# Editing a nanobody against an Acinetobacter helix-turn-helix transcriptional regulator

The target is a helix-turn-helix transcriptional regulator from Acinetobacter: MLRDTASLDISALLPPTQAIKPLRLKYKQVCELLNVSRDCLRKIMESDQSFPKPFKSGSSRQSAVYFDTEEIEVWYAKQKEKCRREQMRS

The starting nanobody, numbered sequentially along its chain: QVKLEESGGGLVQAGGSLRLSCAASGSTSSINSMGWFRQAPGKEREFVADILLFLGTTYYADSVKGRFTIYRDNYKNTVYLQMNSLKPEDTAVYYCNAFSFPQPAAYWGQGTQVTVSS

A model of the two together, with the target as the first chain:
Amino acid sequence: MLRDTASLDISALLPPTQAIKPLRLKYKQVCELLNVSRDCLRKIMESDQSFPKPFKSGSSRQSAVYFDTEEIEVWYAKQKEKCRREQMRS
Amino acid sequence: QVKLEESGGGLVQAGGSLRLSCAASGSTSSINSMGWFRQAPGKEREFVADILLFLGTTYYADSVKGRFTIYRDNYKNTVYLQMNSLKPEDTAVYYCNAFSFPQPAAYWGQGTQVTVSS
């Protein structure tokens, strides 16, 4: 017998936890996604050549800097895979 | 330190449904994603589903897309895996996984058995 048929319907009806995934992330949003300080993100970008390169919305020094969301997610998935592989060796 | 406790596994007939739960406790503020892996007898542990806790983005293995749904409880450090239209091929021990950052660490639960009879 199914344990909880109502749970199937309720989970489909739960409020969305994320209504819109942005195509681009500002620096602060990358910090929030990775749960790191602004200084920590700077250090990651300086030390990890595989970290996604940002782009500017304009030509001025004051132009906003953005990251591609998919590139960040791919990079993050690779960090998780690397860590999991190292722990599974034990 | 993070502890992960799975529950909800069991025996079910093909076509049936189960919901797995994974509760995280301890130093959970650094956890950035939670998810599920499974391991069938004689096979390597394989990815099933993952959720990024900040954006809510979900990822699924191709073999479970459209049948399994991962979601979280915003008020608890708990994620769920709703498994529908179960097949005998889904028989495995299911492990909860959590990943923390910037000090990279992966945490694993002890596993919960899911058995799907034909």

All structures and outcomes here are computed predictions about the binding interface, not measurements.

## CDR1 and the residues facing target Y76 and K80

Predicted affinity for the first variant, N32E/A106M, stays about the same as that of the starting design, our initial baseline. Binder N32 in CDR1 hydrogen bonds to the backbone of target L34 and rests against target Y76, and glutamate keeps only the Y76 contact. In CDR3, methionine at 106 adds packing on target K80 to the existing contacts with R84 and Q87. A loss and a gain may be cancelling, and neither edit is kept.

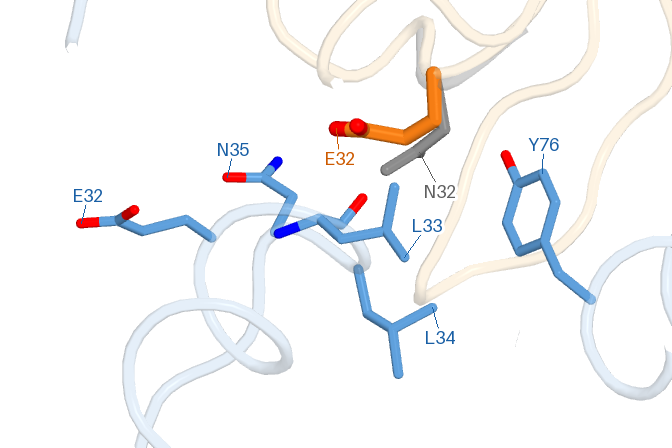
N32E, with the old side chain in gray, the new one in orange, and target E32, L33, L34, N35 and Y76 in blue. Each close-up shows one of several predicted models, with close polar atoms joined by dashes; the discussion ignores those that don't recur across predictions.

The next trial is N32Q/F99Q, and the result is a far looser predicted binder than the baseline. Binder F99 in CDR3 lies along a target helix, touching Y76, Q79, K80 and C83. The variant cannot be placed reliably, so there are no new contacts to inspect. Losing that broad ring is a plausible cause, but N32 changes too, so neither edit can be singled out.

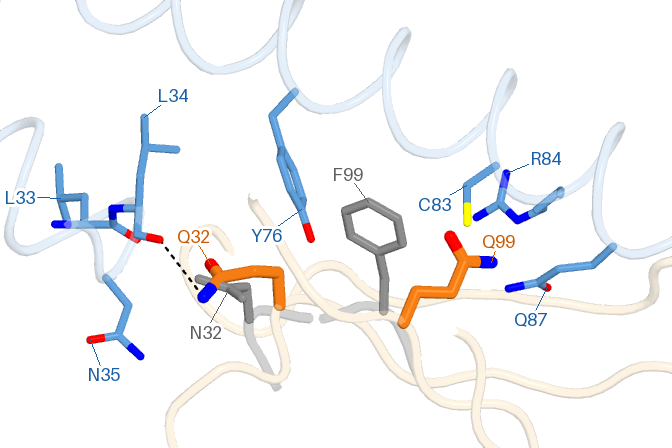
F99Q and N32Q, with target L33, L34, N35, Y76, C83, R84 and Q87.

The modelled grip of the D50F variant on the target loosens. Binder D50 in CDR2 forms a salt bridge with target K80, which a bulky, uncharged ring cannot do. That may explain the drop, though the variant's binding geometry is too uncertain to check.

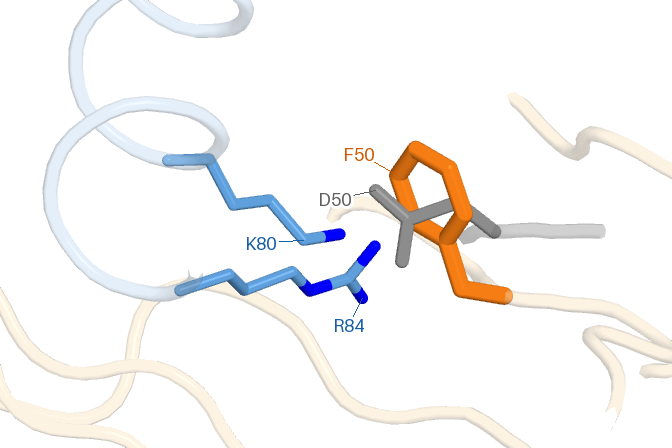
D50F, with target K80 and R84.

Predicted affinity for S33L goes down. The small hydroxyl side chain of binder S33 in CDR1 also hydrogen bonds to target K80. No dependable pose emerges with leucine, but it presumably removes a partner of the lysine while demanding more room.

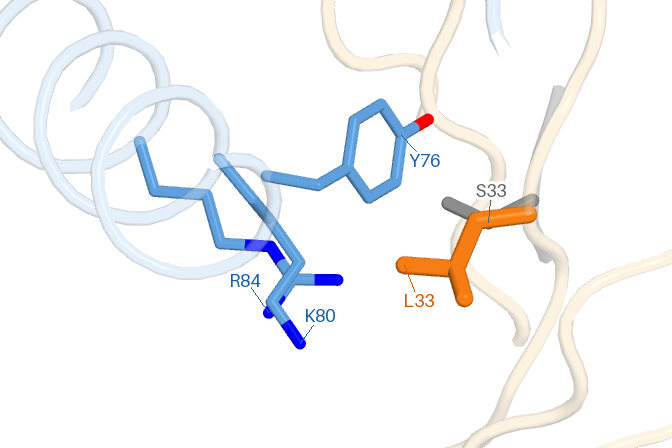
S33L, with target Y76, K80 and R84.

## CDR3 beside target R84 and Q87

With A105I/A106F, the nanobody is predicted to bind far more tightly, and this becomes the baseline. Binder position 105 only grazes target C83 and Q87, as either alanine or isoleucine. Position 106 keeps its packing on target R84 and its backbone hydrogen bond to Q87, but now offers a ring, which can cover much more of an arginine than a methyl group can.

Elsewhere, binder L55 and T57 gain packing on target E73, and binder N32 loses its bond to the target L34 backbone. F106 looks the likelier contributor, but this trial cannot separate the two edits.

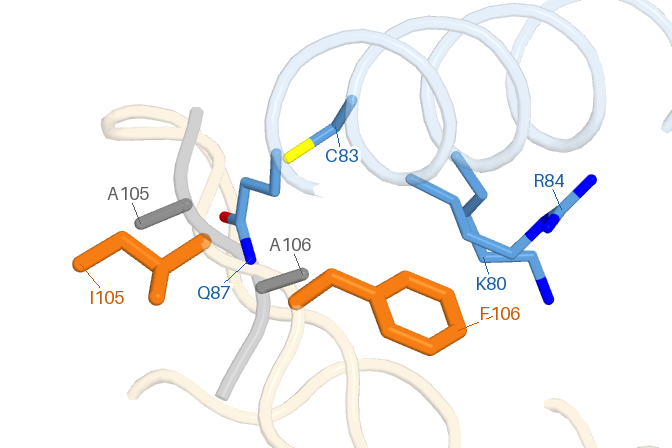
A106F and A105I, with target K80, C83, R84 and Q87.

## CDR2 against target K80, E73 and E32

The computed grip of the S29T/D50E variant loosens. Binder T29 makes a backbone hydrogen bond to target N35, which the baseline's serine hardly reaches. Binder E50 keeps the salt bridge to target K80, but binder S33 switches its hydrogen bond from K80 to target Y76. The longer acid may disturb the arrangement around the lysine, although S29T could share the responsibility.

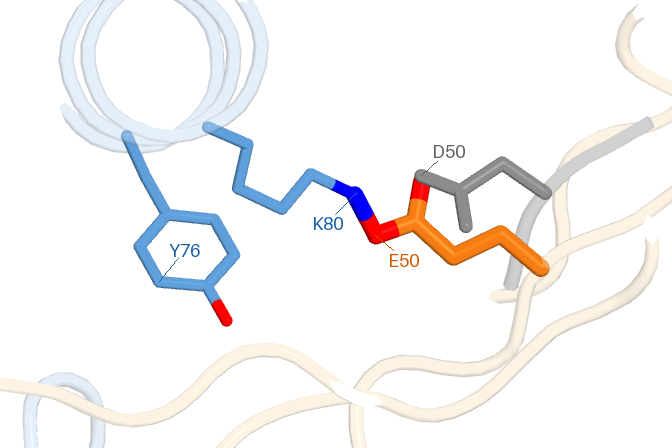
D50E, with target Y76 and K80.

Predicted affinity for D50V falls sharply. The salt bridge gives way to a glancing contact with target K80, while binder L55 and F99 lose their packing on target E73 and Q79, respectively. Valine probably leaves the lysine's charge poorly compensated, with effects that spread across the interface.

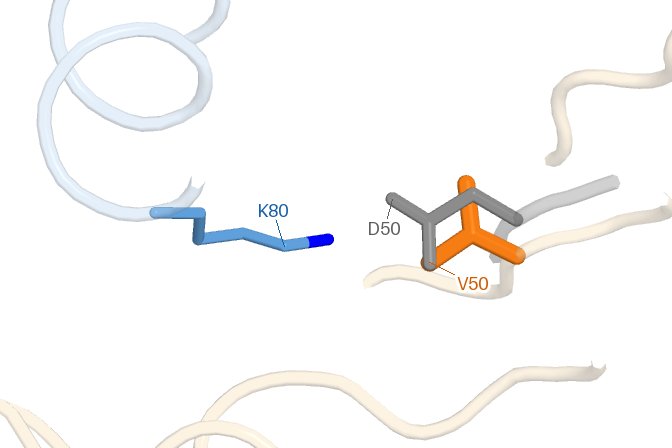
D50V, with target K80.

Next comes D50Q, which gives a looser predicted binder than the baseline. Glutamine hydrogen bonds to target K80 and packs against it, and binder S33 gains a hydrogen bond to target Y76. A neutral hydrogen bond apparently does not replace the attraction between opposite charges here.

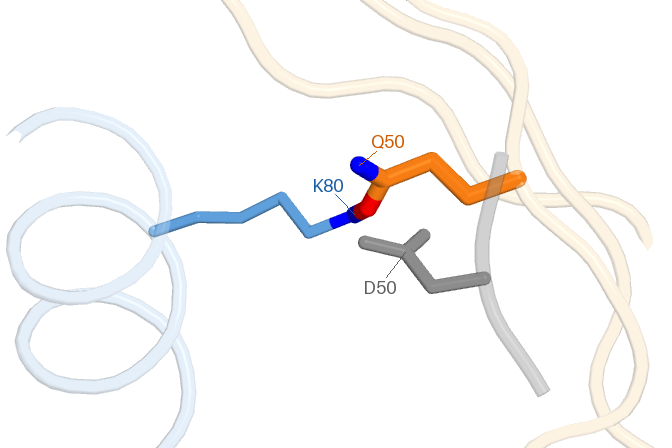
D50Q, with target K80.

With T57H, the modelled grip neither tightens nor loosens appreciably. Binder T57 packs against target E73 and hydrogen bonds to it. Histidine keeps a hydrogen bond there and reaches target K21 and L33. The pose shifts, however, drawing binder L52 and L55 off target E73 and binder F54 off target L33, while binder N32 gains bonds to target L34 and Y76. It looks like an even trade, and T57 stays.

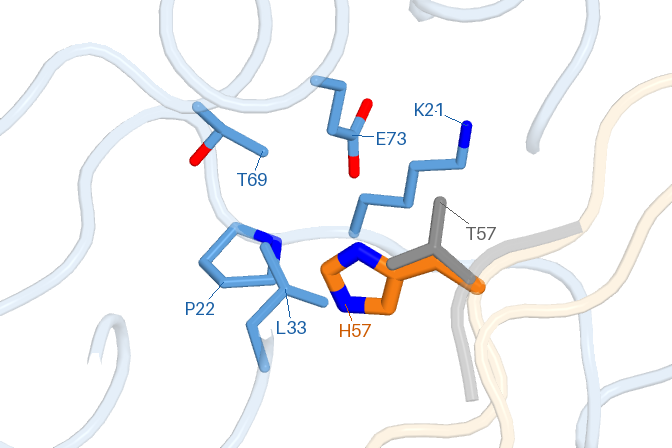
T57H, with the old binder laid onto the new pose beside target K21, P22, L33, T69 and E73.

Predicted affinity for F54Y goes up. Tyrosine preserves the ring's packing on target E32 and L33, and hydrogen bonds to E32, whereas F54 has a backbone bond to target Q18. In CDR1, binder N32 regains its bond to the target L34 backbone, and binder S33 gains hydrogen bonds to target Y76. The likely benefit is a donor placed beside a carboxylate at no cost in packing. Y54 joins the baseline.

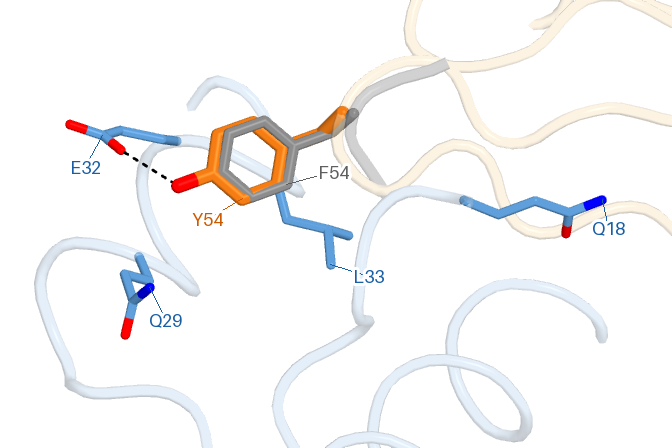
F54Y, with target Q18, Q29, E32 and L33.

The D50L trial yields a binder expected to hold more loosely than this baseline. Leucine packs on target K80 but cannot pair with its charge. Binder S33 also loses its bond to that lysine, and binder L55 comes away from target L33 and E73. Hydrophobic contact seems a poor substitute for the polar arrangement.

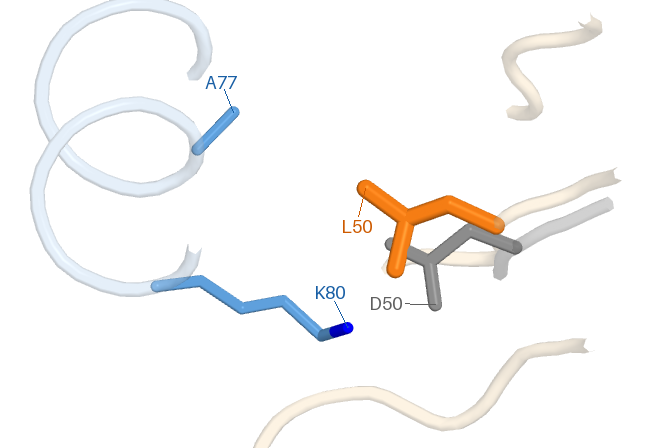
D50L, with target A77 and K80.

## CDR3 along the target's K80 helix and V36 loop

The predicted grip of the F106A variant loosens. Alanine retains the backbone hydrogen bond to target Q87 but gives up the packing on R84, and binder S33 loses its contacts with target Y76. Because binder I105 remains, this reversal isolates half of the earlier double edit and shows that F106 contributes in its own right. It does not tell us whether I105 helps too.

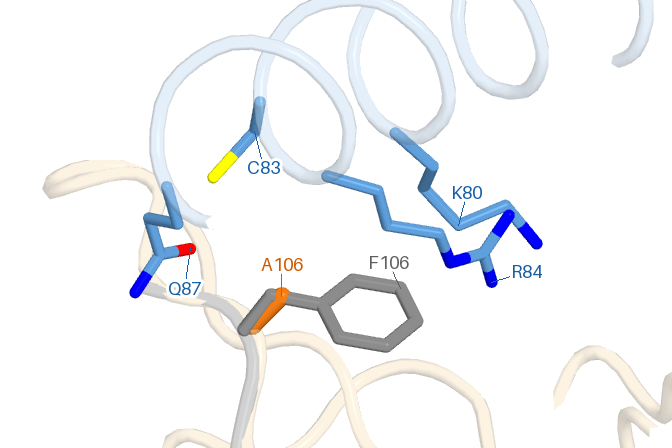
F106A, with target K80, C83, R84 and Q87.

Computed affinity for F106Q goes down. Glutamine keeps the backbone bond to target Q87, packs on C83, R84 and Q87, and adds a hydrogen bond to the target K80 backbone. These contacts do not explain the decline. One possibility is the cost of stripping water from a flexible polar side chain and holding it still.

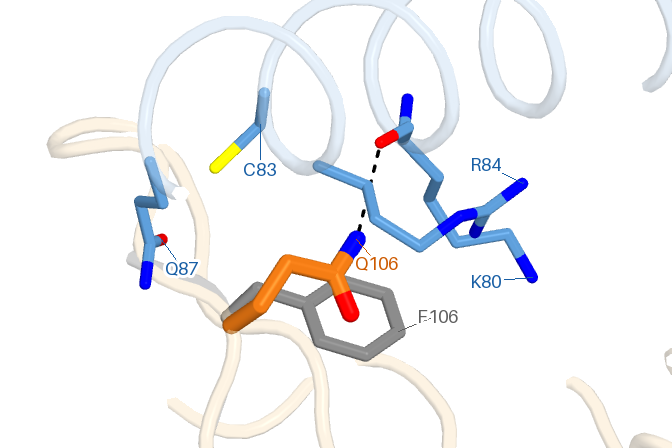
F106Q, with target K80, C83, R84 and Q87.

The next edit is P102S, and the resulting binder is predicted to be tighter, so it becomes the baseline. Binder P102 rests on target V36, while serine only brushes target N35 and V36. Binder L52 and P104 also lose their packing on target E73 and C83, respectively. Nothing in the contacts accounts for the gain, though lifting proline's backbone restriction might let CDR3 settle with less strain.

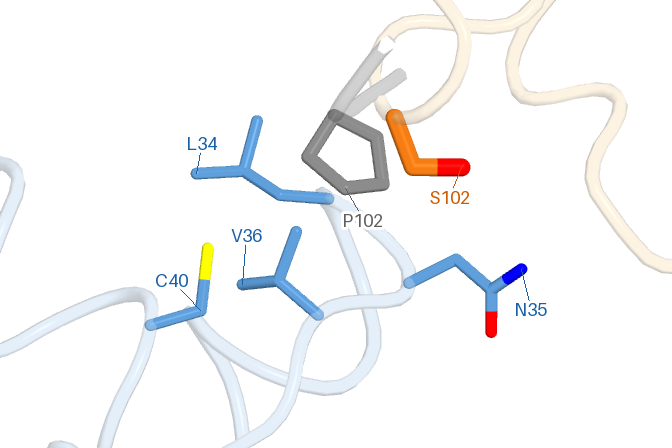
P102S, with target L34, N35, V36 and C40.

The modelled hold of F106E on the target weakens. In this baseline, binder F106 lies against both target K80 and R84. Glutamate forms a salt bridge with R84 and keeps the backbone bond to target Q87, but no longer packs on K80. The new charge pair may not repay the lost ring surface and the cost of partly burying an acid.

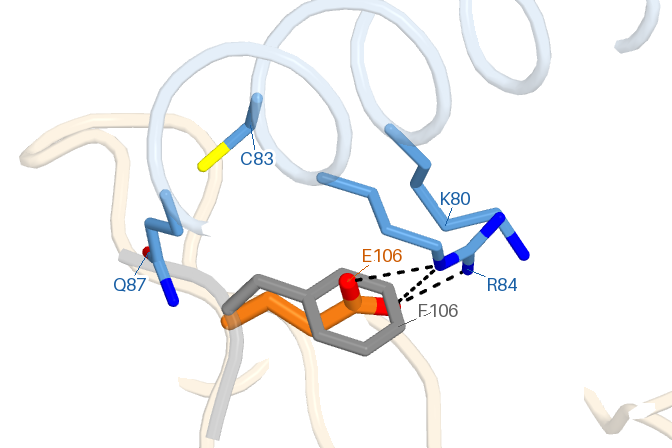
F106E, with target K80, C83, R84 and Q87.

Predicted affinity for F99Y is essentially unchanged. Tyrosine still sits against target Y76, K80 and C83, loses the Q79 contact, and finds no hydrogen bond partner on the target. The ring appears to do the work, with the hydroxyl adding little, unlike at binder position 54. The baseline keeps F99.

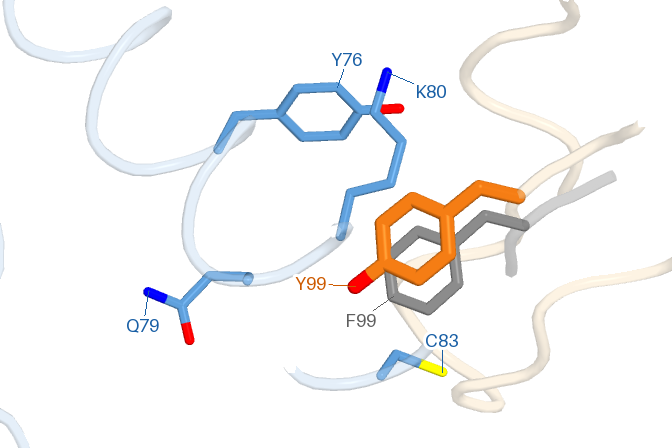
F99Y, with target Y76, Q79, K80 and C83.

The F106N trial gives a binder predicted to be about as tight as the baseline. Asparagine keeps the packing on target R84 and the backbone bond to Q87, and hydrogen bonds to the target K80 backbone. Binder N97 also gains a bond to K80, while binder S29 and L55 lose contacts. Glutamine makes the same K80 backbone bond yet fares worse, so the shorter amide may simply fit with less strain. F106 stays.

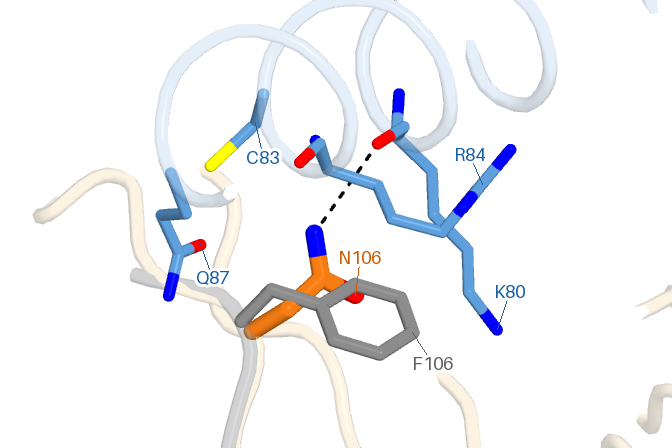
F106N, with target K80, C83, R84 and Q87.

## CDR2 and CDR3 around target K80

The computed grip of the D50T variant loosens greatly. In the current baseline, binder D50 forms salt bridges with both target R3 and K80, and threonine offers only a hydrogen bond to K80. Binder L52 also leaves target L33. Lost charge is probably part of the cause. Threonine and valine both branch at the beta carbon and give the steepest drops here, so shape may matter too.

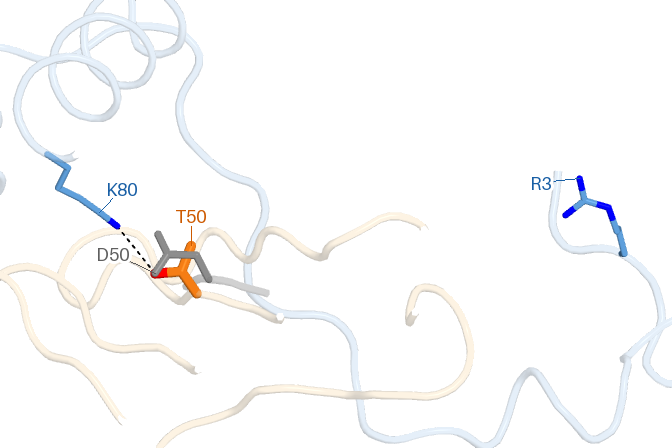
D50T, with target R3 and K80.

Predicted affinity for F99I drops steeply. Binder F99 spans target Y76, Q79, K80 and C83, whereas the isoleucine variant has no trustworthy placement. With tyrosine tolerated and the glutamine-containing variant also far weaker in prediction, the site seems to need a flat aromatic ring rather than hydrophobicity alone.

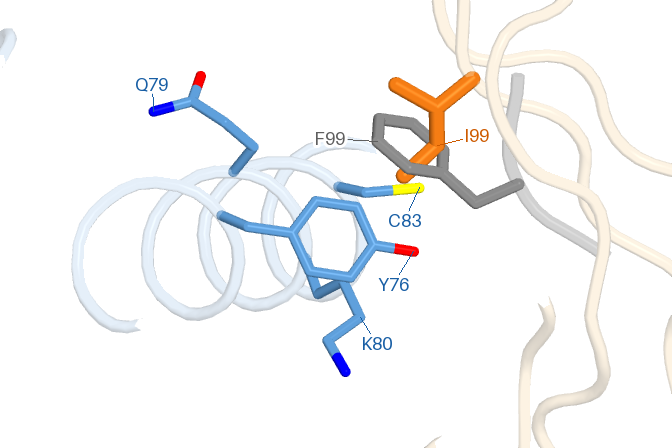
F99I, with target Y76, Q79, K80 and C83.

## The whole interface

The best design carries F54Y/P102S/A105I/A106F. It is predicted to bind far better than the start, and its interface is modelled with confidence.

Its sequence: QVKLEESGGGLVQAGGSLRLSCAASGSTSSINSMGWFRQAPGKEREFVADILLYLGTTYYADSVKGRFTIYRDNYKNTVYLQMNSLKPEDTAVYYCNAFSFSQPIFYWGQGTQVTVSS

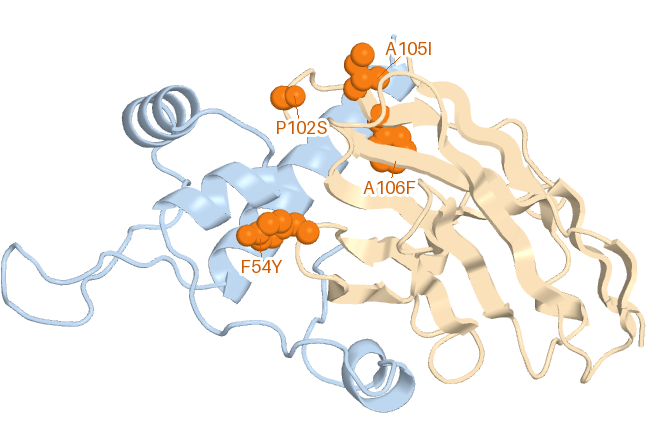
The final complex, with the target in pale blue, the binder in pale orange, and side chains that differ from the start as orange spheres.

The predictions favor a binder built around target K80. Keep aspartate at binder 50, where it pairs with target K80 and R3, and a small hydrogen bonding residue, serine, at binder 33. Every variant that replaces D50 fares worse, including glutamate, although that is tried only alongside S29T.

Along the same target helix, the predictions favor phenylalanine or tyrosine at binder 99. At binder 106 they favor phenylalanine against target K80 and R84, with asparagine a comparable alternative. Tyrosine at binder 54 suits target E32 and L33 by combining packing with a hydrogen bond, and serine is preferred to proline at binder 102. Binder F101 covers the hydrophobic target residues L34, V36, I44 and W75 but is never varied, and the separate value of binder I105 is unknown.

The choices to avoid on the binder, as modelled, are neutral residues at 50 (especially valine and threonine), leucine at 33, loss of the ring at 99, and alanine, glutamine or glutamate at 106. An added hydrogen bond or salt bridge does not by itself raise predicted affinity for this target, so judge each one by the packing and charge pairing it displaces.